# Mutating a minibinder against a clostridial IstB-like protein

The starting design was a 90-residue minibinder, and its target was an IstB-like ATP-binding domain-containing protein from Clostridia. All structures and effects on binding described here came from computation, with no experimental measurement behind them.

Target sequence: MCSYRTAGLVNRLSESKKEGTLSAFMKRLLKAELILLDEFGYVPLDRTGAQLLFELISQCYEKKSLIINTNIEFSRWVNIFYDEQMTAAILDRLLHHCHLILFEGQSIRMQESSLFKSQ

Starting binder sequence: MSEALRKVILEKIKYFSDIRMKVKEAERKGLHDSGPYSPATLEQFGLIAKELLKMFKELVKKVKDKKKKKEYEKEAEEAEKLIEEAFGPN

Co-folded model of the target and the binder:
Amino acid sequence: MCSYRTAGLVNRLSESKKEGTLSAFMKRLLKAELILLDEFGYVPLDRTGAQLLFELISQCYEKKSLIINTNIEFSRWVNIFYDEQMTAAILDRLLHHCHLILFEGQSIRMQESSLFKSQ
Amino acid sequence: MSEALRKVILEKIKYFSDIRMKVKEAERKGLHDSGPYSPATLEQFGLIAKELLKMFKELVKKVKDKKKKKEYEKEAEEAEKLIEEAFGPN
């Protein structure tokens, strides 16, 4: 299992794209059987960053298990992933086939319950 | 609210709700195997579906077209009923 802070990984992906080494870096990332994206959504992404994150997630869903560790409620994601279209793409891919998206541990619980008092 | 985001939210709420309903139906028929999902995972699906509904409701509040807003409010009510049926008590 390989664990990454999401913003740091996106920065490395962006740097690799500028250097022409993105494909090689992505191939190395995807050798892991399980990838954990920690602090997911803590840092807003520009268009390029959101596109690179979407590409990584898309390549994981067919071959790898992906764990998202976040306490940022979905309502905030539109402000984080550039725009509504990118947010939709990321949500669609993350929530496709539930075994790719398991929230584990305490970050999902959001101890003060941003999962909302009323329904 | 973009059409892409609306579609994804509503489709994923239905997706997780349908899975839970299939597990409920199996349990009602006396089958002990709930498929590939642990009880903890099924609970997570409920939390995800509820969070998606909250996101949808917040986006609907920002809709300016009165006709579309009324349609989306109806969709939110339908999605809420799906969640209550799938993840609520028997």

The binder lay against the target with two helices. From helix 1, Leu5, Val8, Lys12 and Phe16 ran along the target's helical stretch from Glu84 to Leu95. From helix 2, Ile48, Leu52 and Met55 covered a hydrophobic patch formed by target Phe74, Leu91 and Leu95, while Glu51 and Lys54 sat beside target Glu73. Each round was compared with the parent sequence, the best design up to that point.

## Round 1: p.Ser2Met

Binder Ser2, in the N-terminal loop, hydrogen-bonded to target Glu84 through both backbone and side chain. Methionine gave a predicted loss. Only the backbone bond survived, and the binder shifted, bringing its Glu11 near the like-charged target Asp92. The longer side chain may have been hard to accommodate.

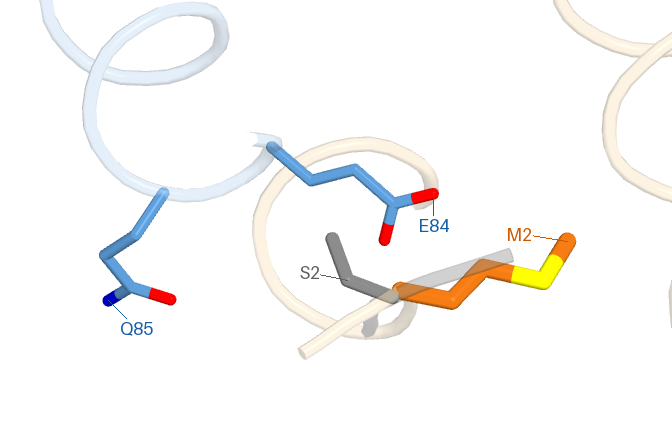
Close-up of p.Ser2Met near target Glu84 and Gln85, with the old side chain gray, the new one orange and target residues blue. Throughout, dashed lines are the polar contacts of just the one model drawn; the description keeps to bonds found in a majority of the models.

## Round 2: p.Ser2Tyr/p.Ile19Phe

Aromatic rings replaced Ser2, the partner of target Glu84, and Ile19, a helix 1 residue with no lasting target contact. The variant ranked lower. Tyr2 leaned on Glu84 without hydrogen bonds, and Phe19 stayed out of the interface. As the binder moved, Phe16 left target Leu95, and Glu51 lost its packing against target Glu73 and its bond to the Phe74 backbone. Either ring could have been responsible.

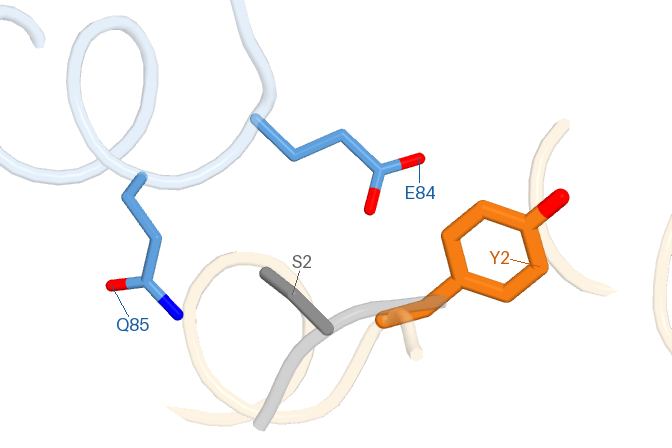
The p.Ser2Tyr mutation beside target Glu84 and Gln85.

## Round 3: p.Ser2Glu/p.Lys54Leu

This round changed Ser2, next to target Glu84, and helix 2 residue Lys54, which formed a salt bridge with target Glu73. The pair was predicted to weaken binding. Glu2 kept the backbone bond and touched Glu84 and Gln85, but Leu54 found no partner, and Glu51 slipped from its target contacts at Glu73 and the Phe74 backbone. Adding an acid and removing a base both seemed ill-suited to these acidic sites, though their effects were not separated.

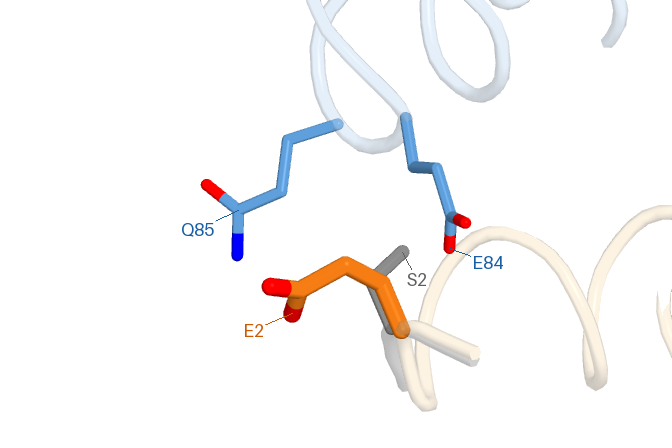
Target Glu84 and Gln85 around p.Ser2Glu.

## Round 4: p.Lys50Thr/p.Met55Asn

On helix 2, Lys50 touched target Gln119, and Met55 rested against target Phe74, Ser75 and Leu91. A large predicted loss followed their replacement. The binder could no longer be placed reliably. A short, polar asparagine plausibly failed to cover the hydrophobic patch, but Thr50 may also have contributed.

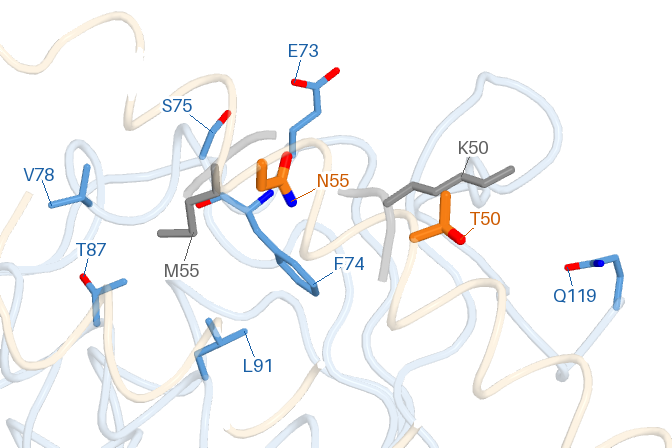
View of p.Lys50Thr/p.Met55Asn with target residues including Phe74, Ser75, Leu91 and Gln119.

## Round 5: p.Phe45Trp

Phe45 of binder helix 2 lay against Cys98 in a target loop. Tryptophan was predicted to be harmless. It made no persistent target contact, while binder Tyr15 picked up target His97. Either the Cys98 contact mattered little or the new one made up for it.

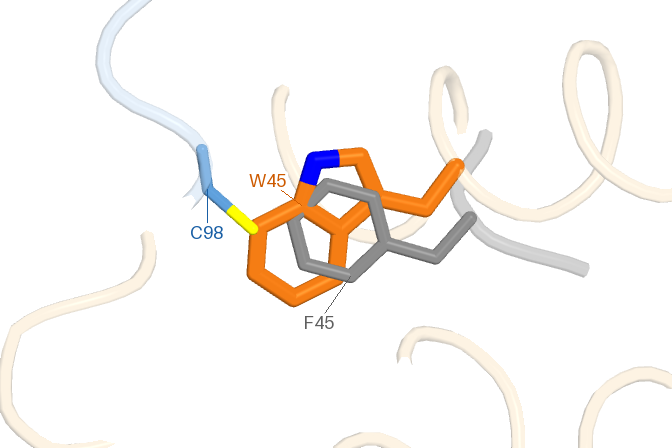
The p.Phe45Trp mutation with target Cys98.

## Round 6: p.Ser2Ala

Alanine removed the hydroxyl that binder Ser2 offered to target Glu84. The ranking was essentially unchanged. Ala2 retained the backbone bond and sat against Glu84. The hydroxyl thus appeared dispensable, which pointed to size as methionine's problem.

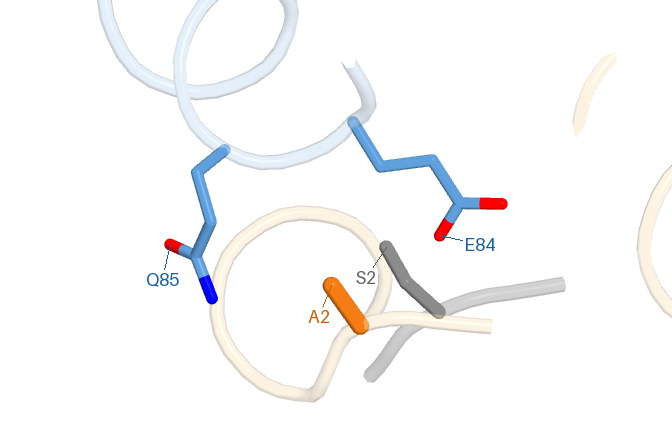
Close-up of p.Ser2Ala at target Glu84 and Gln85.

## Round 7: p.Ile48Val

Binder Ile48, on helix 2, contacted target Phe74 and Leu95. Trimming it to valine left predicted binding about level. The binder adjusted its position and Val48 reached the same residues, suggesting that the missing methyl group had added little.

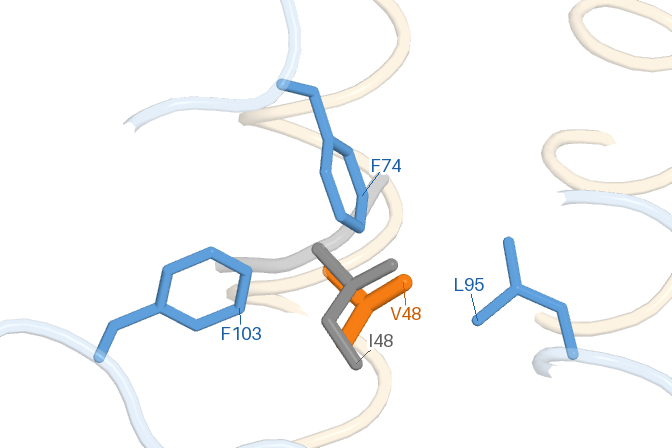
The p.Ile48Val mutation among target Phe74, Leu95 and Phe103.

## Round 8: p.Lys57Ser

Lys57 sat on binder helix 2 without engaging the target consistently. With serine, the design ranked about where its parent did. Ser57 made no regular contact either, as suited a position outside the interface.

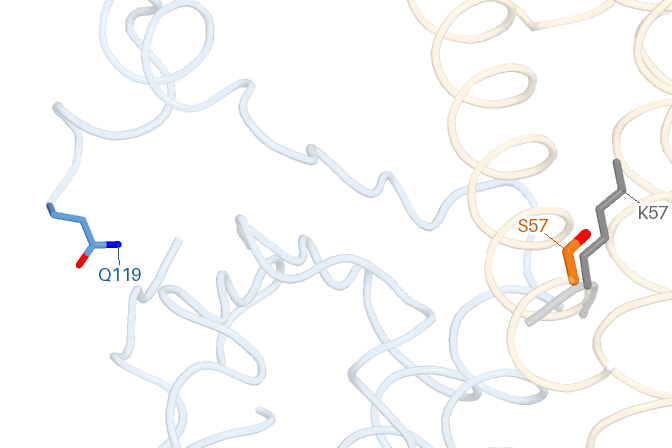
View of p.Lys57Ser and target Gln119.

## Round 9: p.Leu5Ala

Leu5, early in binder helix 1, nestled against target Glu84 and Ala88. The alanine variant was expected to be a much weaker binder. No trustworthy placement emerged. Leucine's bulk probably filled the space beside the small Ala88 and anchored this end of the helix, which a methyl group could not do.

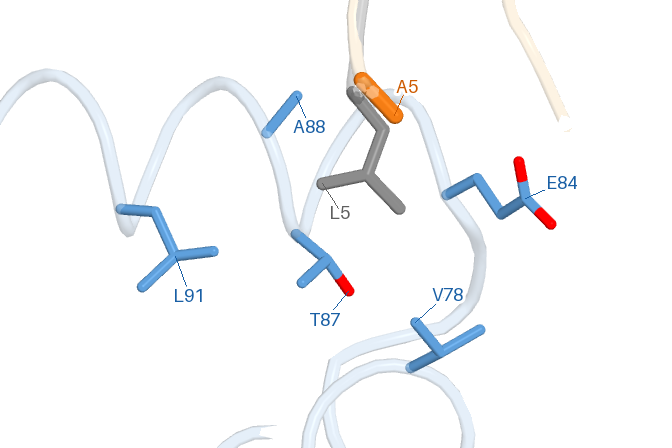
The p.Leu5Ala variant laid onto the earlier design's pose, near target Glu84, Ala88 and Leu91.

## Round 10: p.Leu52Ile

Binder Leu52, on helix 2, met target Phe74 and Leu95. Its isomer was predicted to be very harmful. The binding arrangement became uncertain, leaving no contacts to explain the result. Isoleucine is similarly hydrophobic but branches nearer the backbone, so shape was the likely issue.

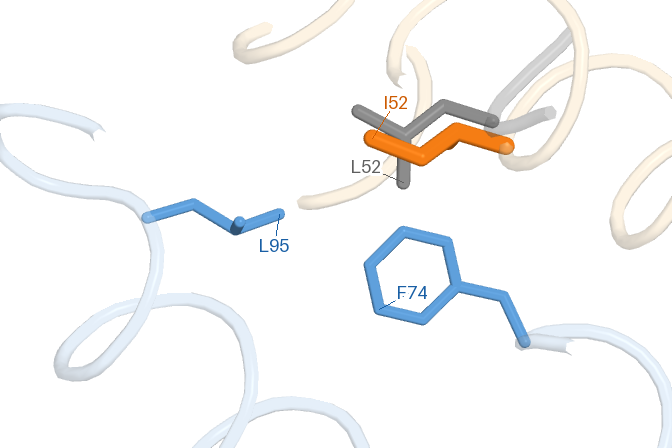
Target Phe74 and Leu95 beside p.Leu52Ile.

## Round 11: p.Ser2Val/p.Ile48Met

Valine replaced Ser2 at target Glu84, and methionine replaced Ile48 at target Phe74 and Leu95. Together they ranked far lower. The complex was too uncertain to interpret, and neither mutation was tried alone, so the cause remained open.

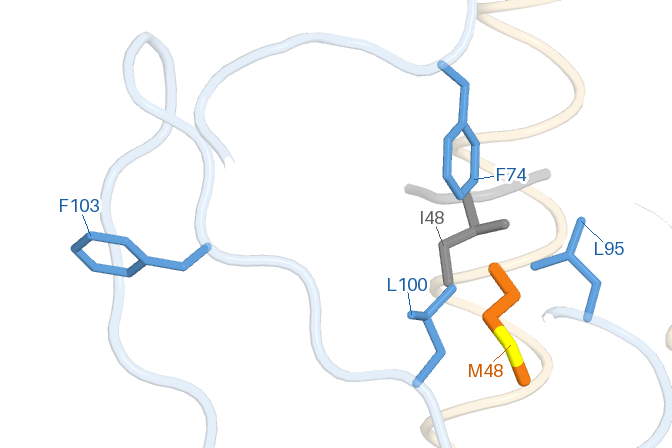
Close-up of p.Ile48Met with target Phe74, Leu95, Leu100 and Phe103.

## Round 12: p.Ser2Arg

A positive side chain took the place of binder Ser2, hydrogen-bonded to the acidic target Glu84. This was predicted to weaken binding. Arg2 kept the backbone bond and brushed Glu84 but formed no salt bridge. The binder shifted, and its Glu51 stopped packing against target Glu73. As with methionine, length seemed the obstacle.

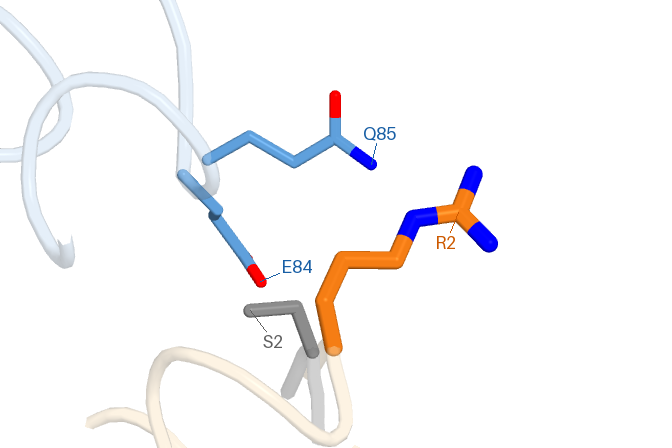
The p.Ser2Arg mutation near target Glu84 and Gln85.

## Round 13: p.Glu51Gln

Glu51, on binder helix 2, touched target Glu73 and Phe74 and hydrogen-bonded to the Phe74 backbone, with its charge close to that of Glu73. Glutamine brought a predicted gain. In a shifted pose, Gln51 preserved the packing and hydrogen bond and also reached target Phe103. The neutral amide probably relieved repulsion while keeping glutamate's reach. This variant became the parent sequence.

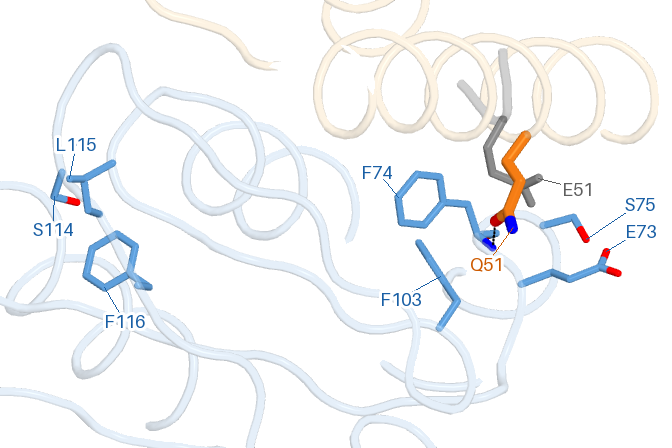
View of p.Glu51Gln with target residues including Glu73, Phe74 and Phe103.

## Round 14: p.Leu5Met/p.Lys12Ser

Both mutations fell on helix 1, where Leu5 contacted target Glu84 and Ala88, and Lys12 lay against target Asp92 and Leu95, salt-bridging the aspartate. The result was a large predicted loss. No dependable pose was found. Methionine may have fitted poorly, or serine may have been too short to reach the target; the pair could not distinguish these explanations.

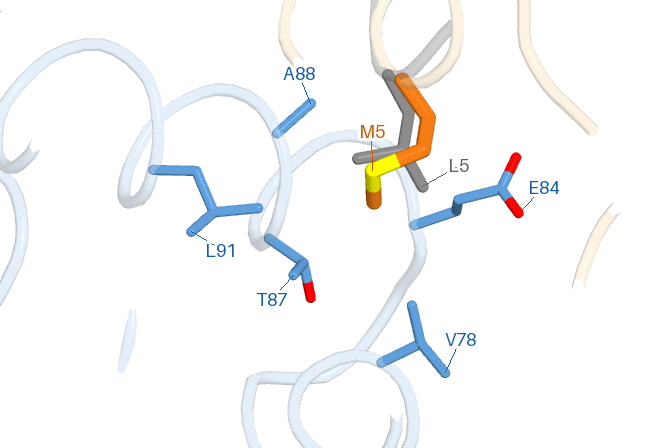
The p.Leu5Met mutation among target Glu84, Ala88 and Leu91.

## Round 15: p.Lys12His/p.Ile48Tyr

Binder Lys12 bridged to target Asp92 and touched Leu95, while Ile48, in the current parent, contacted target Leu95 and Ile108. The double mutant was expected to be a stronger binder. His12 stayed against Asp92 and Leu95 without the salt bridge. Tyr48 spread across target Phe74, Leu95, Ile101 and Phe103 and hydrogen-bonded to the Ile101 backbone. As the binder resettled, its Leu47 met target Phe103 and its Gln44 left Ile108.

Tyrosine seemed well suited to a spot where hydrophobic side chains bordered an accessible strand backbone, although neither mutation could be credited alone. Both were carried into the parent sequence.

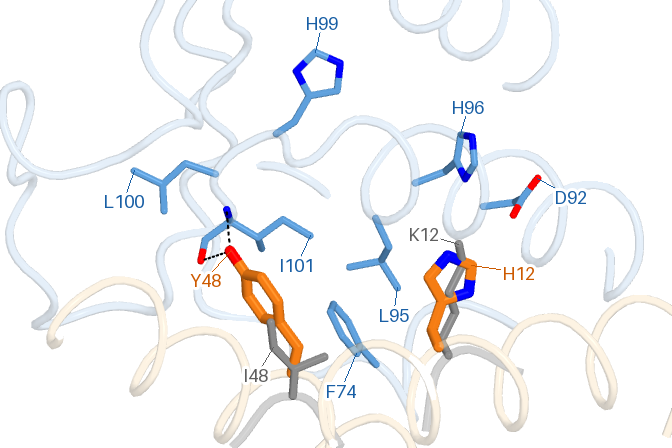
Close-up of p.Lys12His/p.Ile48Tyr with target residues including Phe74, Asp92, Leu95 and Ile101.

## Round 16: p.Tyr15Arg

Tyr15, on binder helix 1, only grazed target Cys98. Arginine was predicted to be helpful. It hydrogen-bonded to the backbone of target Leu95 and lay against His96. Binder His12 traded its packing against Asp92 for a hydrogen bond and also met His96, while Ser2 gained a bond to target Glu84. Arginine's long, flexible donor probably suited the exposed carbonyl near the end of the target helix. Arg15 joined the parent sequence.

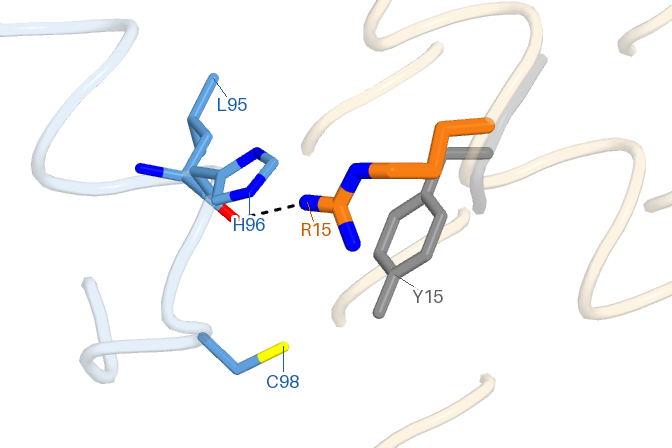
Target Leu95, His96 and Cys98 around p.Tyr15Arg.

## Round 17: p.Leu5Ala/p.Gln51Asp

Binder Leu5 sat against target Glu84 and Ala88, while Gln51 contacted target Glu73, Phe74 and Phe103 and bonded to the Phe74 backbone. Shortening both was predicted to weaken binding sharply. Ala5 scarcely reached its partners. Asp51 kept the backbone bond but lost Phe103 and put a negative charge back beside Glu73. Binder Ser2 loosened from target Glu84, which Leu59 now touched, and Gln44 left target Leu100. Ala5 had caused a large predicted loss alone in an earlier parent, so the aspartate's share was unclear.

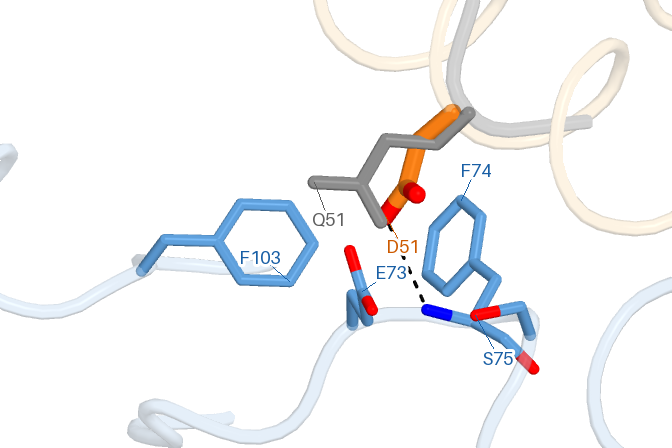
The p.Gln51Asp mutation with target Glu73, Phe74, Ser75 and Phe103.

## The final design

The best design came from round 16 and carried p.Lys12His/p.Tyr15Arg/p.Ile48Tyr/p.Glu51Gln. It ranked far higher than the starting design, and its interface was predicted with confidence.

Final binder sequence: MSEALRKVILEHIKRFSDIRMKVKEAERKGLHDSGPYSPATLEQFGLYAKQLLKMFKELVKKVKDKKKKKEYEKEAEEAEKLIEEAFGPN

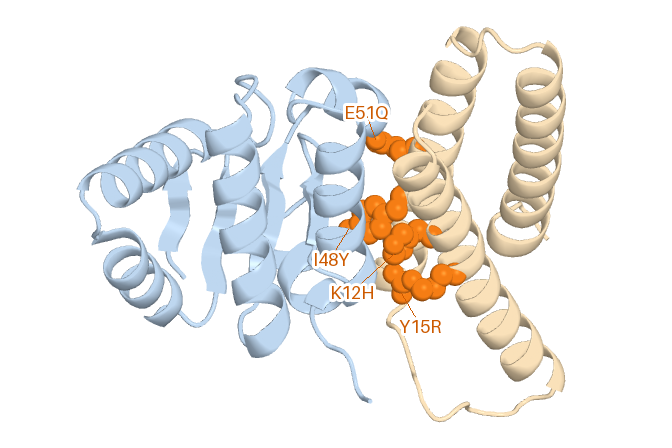
The whole final complex, with the target pale blue, the binder pale orange and side chains that differ from the start as orange spheres.

## What the predictions favored for this target

The predictions favored closely fitted hydrophobic side chains: binder Leu5 against target Ala88, and Leu52 and Met55 over the patch of Phe74, Leu91 and Leu95. They also favored side chains that could both pack and hydrogen-bond to the target's backbone, namely Gln51 at Phe74, Arg15 at Leu95 and Tyr48 at Ile101, the last introduced together with His12 at target Asp92. Binder position 2 did best with a small residue, whereas positions 45 and 57 tolerated the substitutions tried.

The changes to avoid, by these predictions, were shrinking Leu5, swapping Leu52 for isoleucine, placing long side chains at position 2, and putting an acid at position 51 beside target Glu73. Keeping Met55 and the salt bridge from Lys54 to Glu73 looked prudent, though that evidence came only from paired mutations.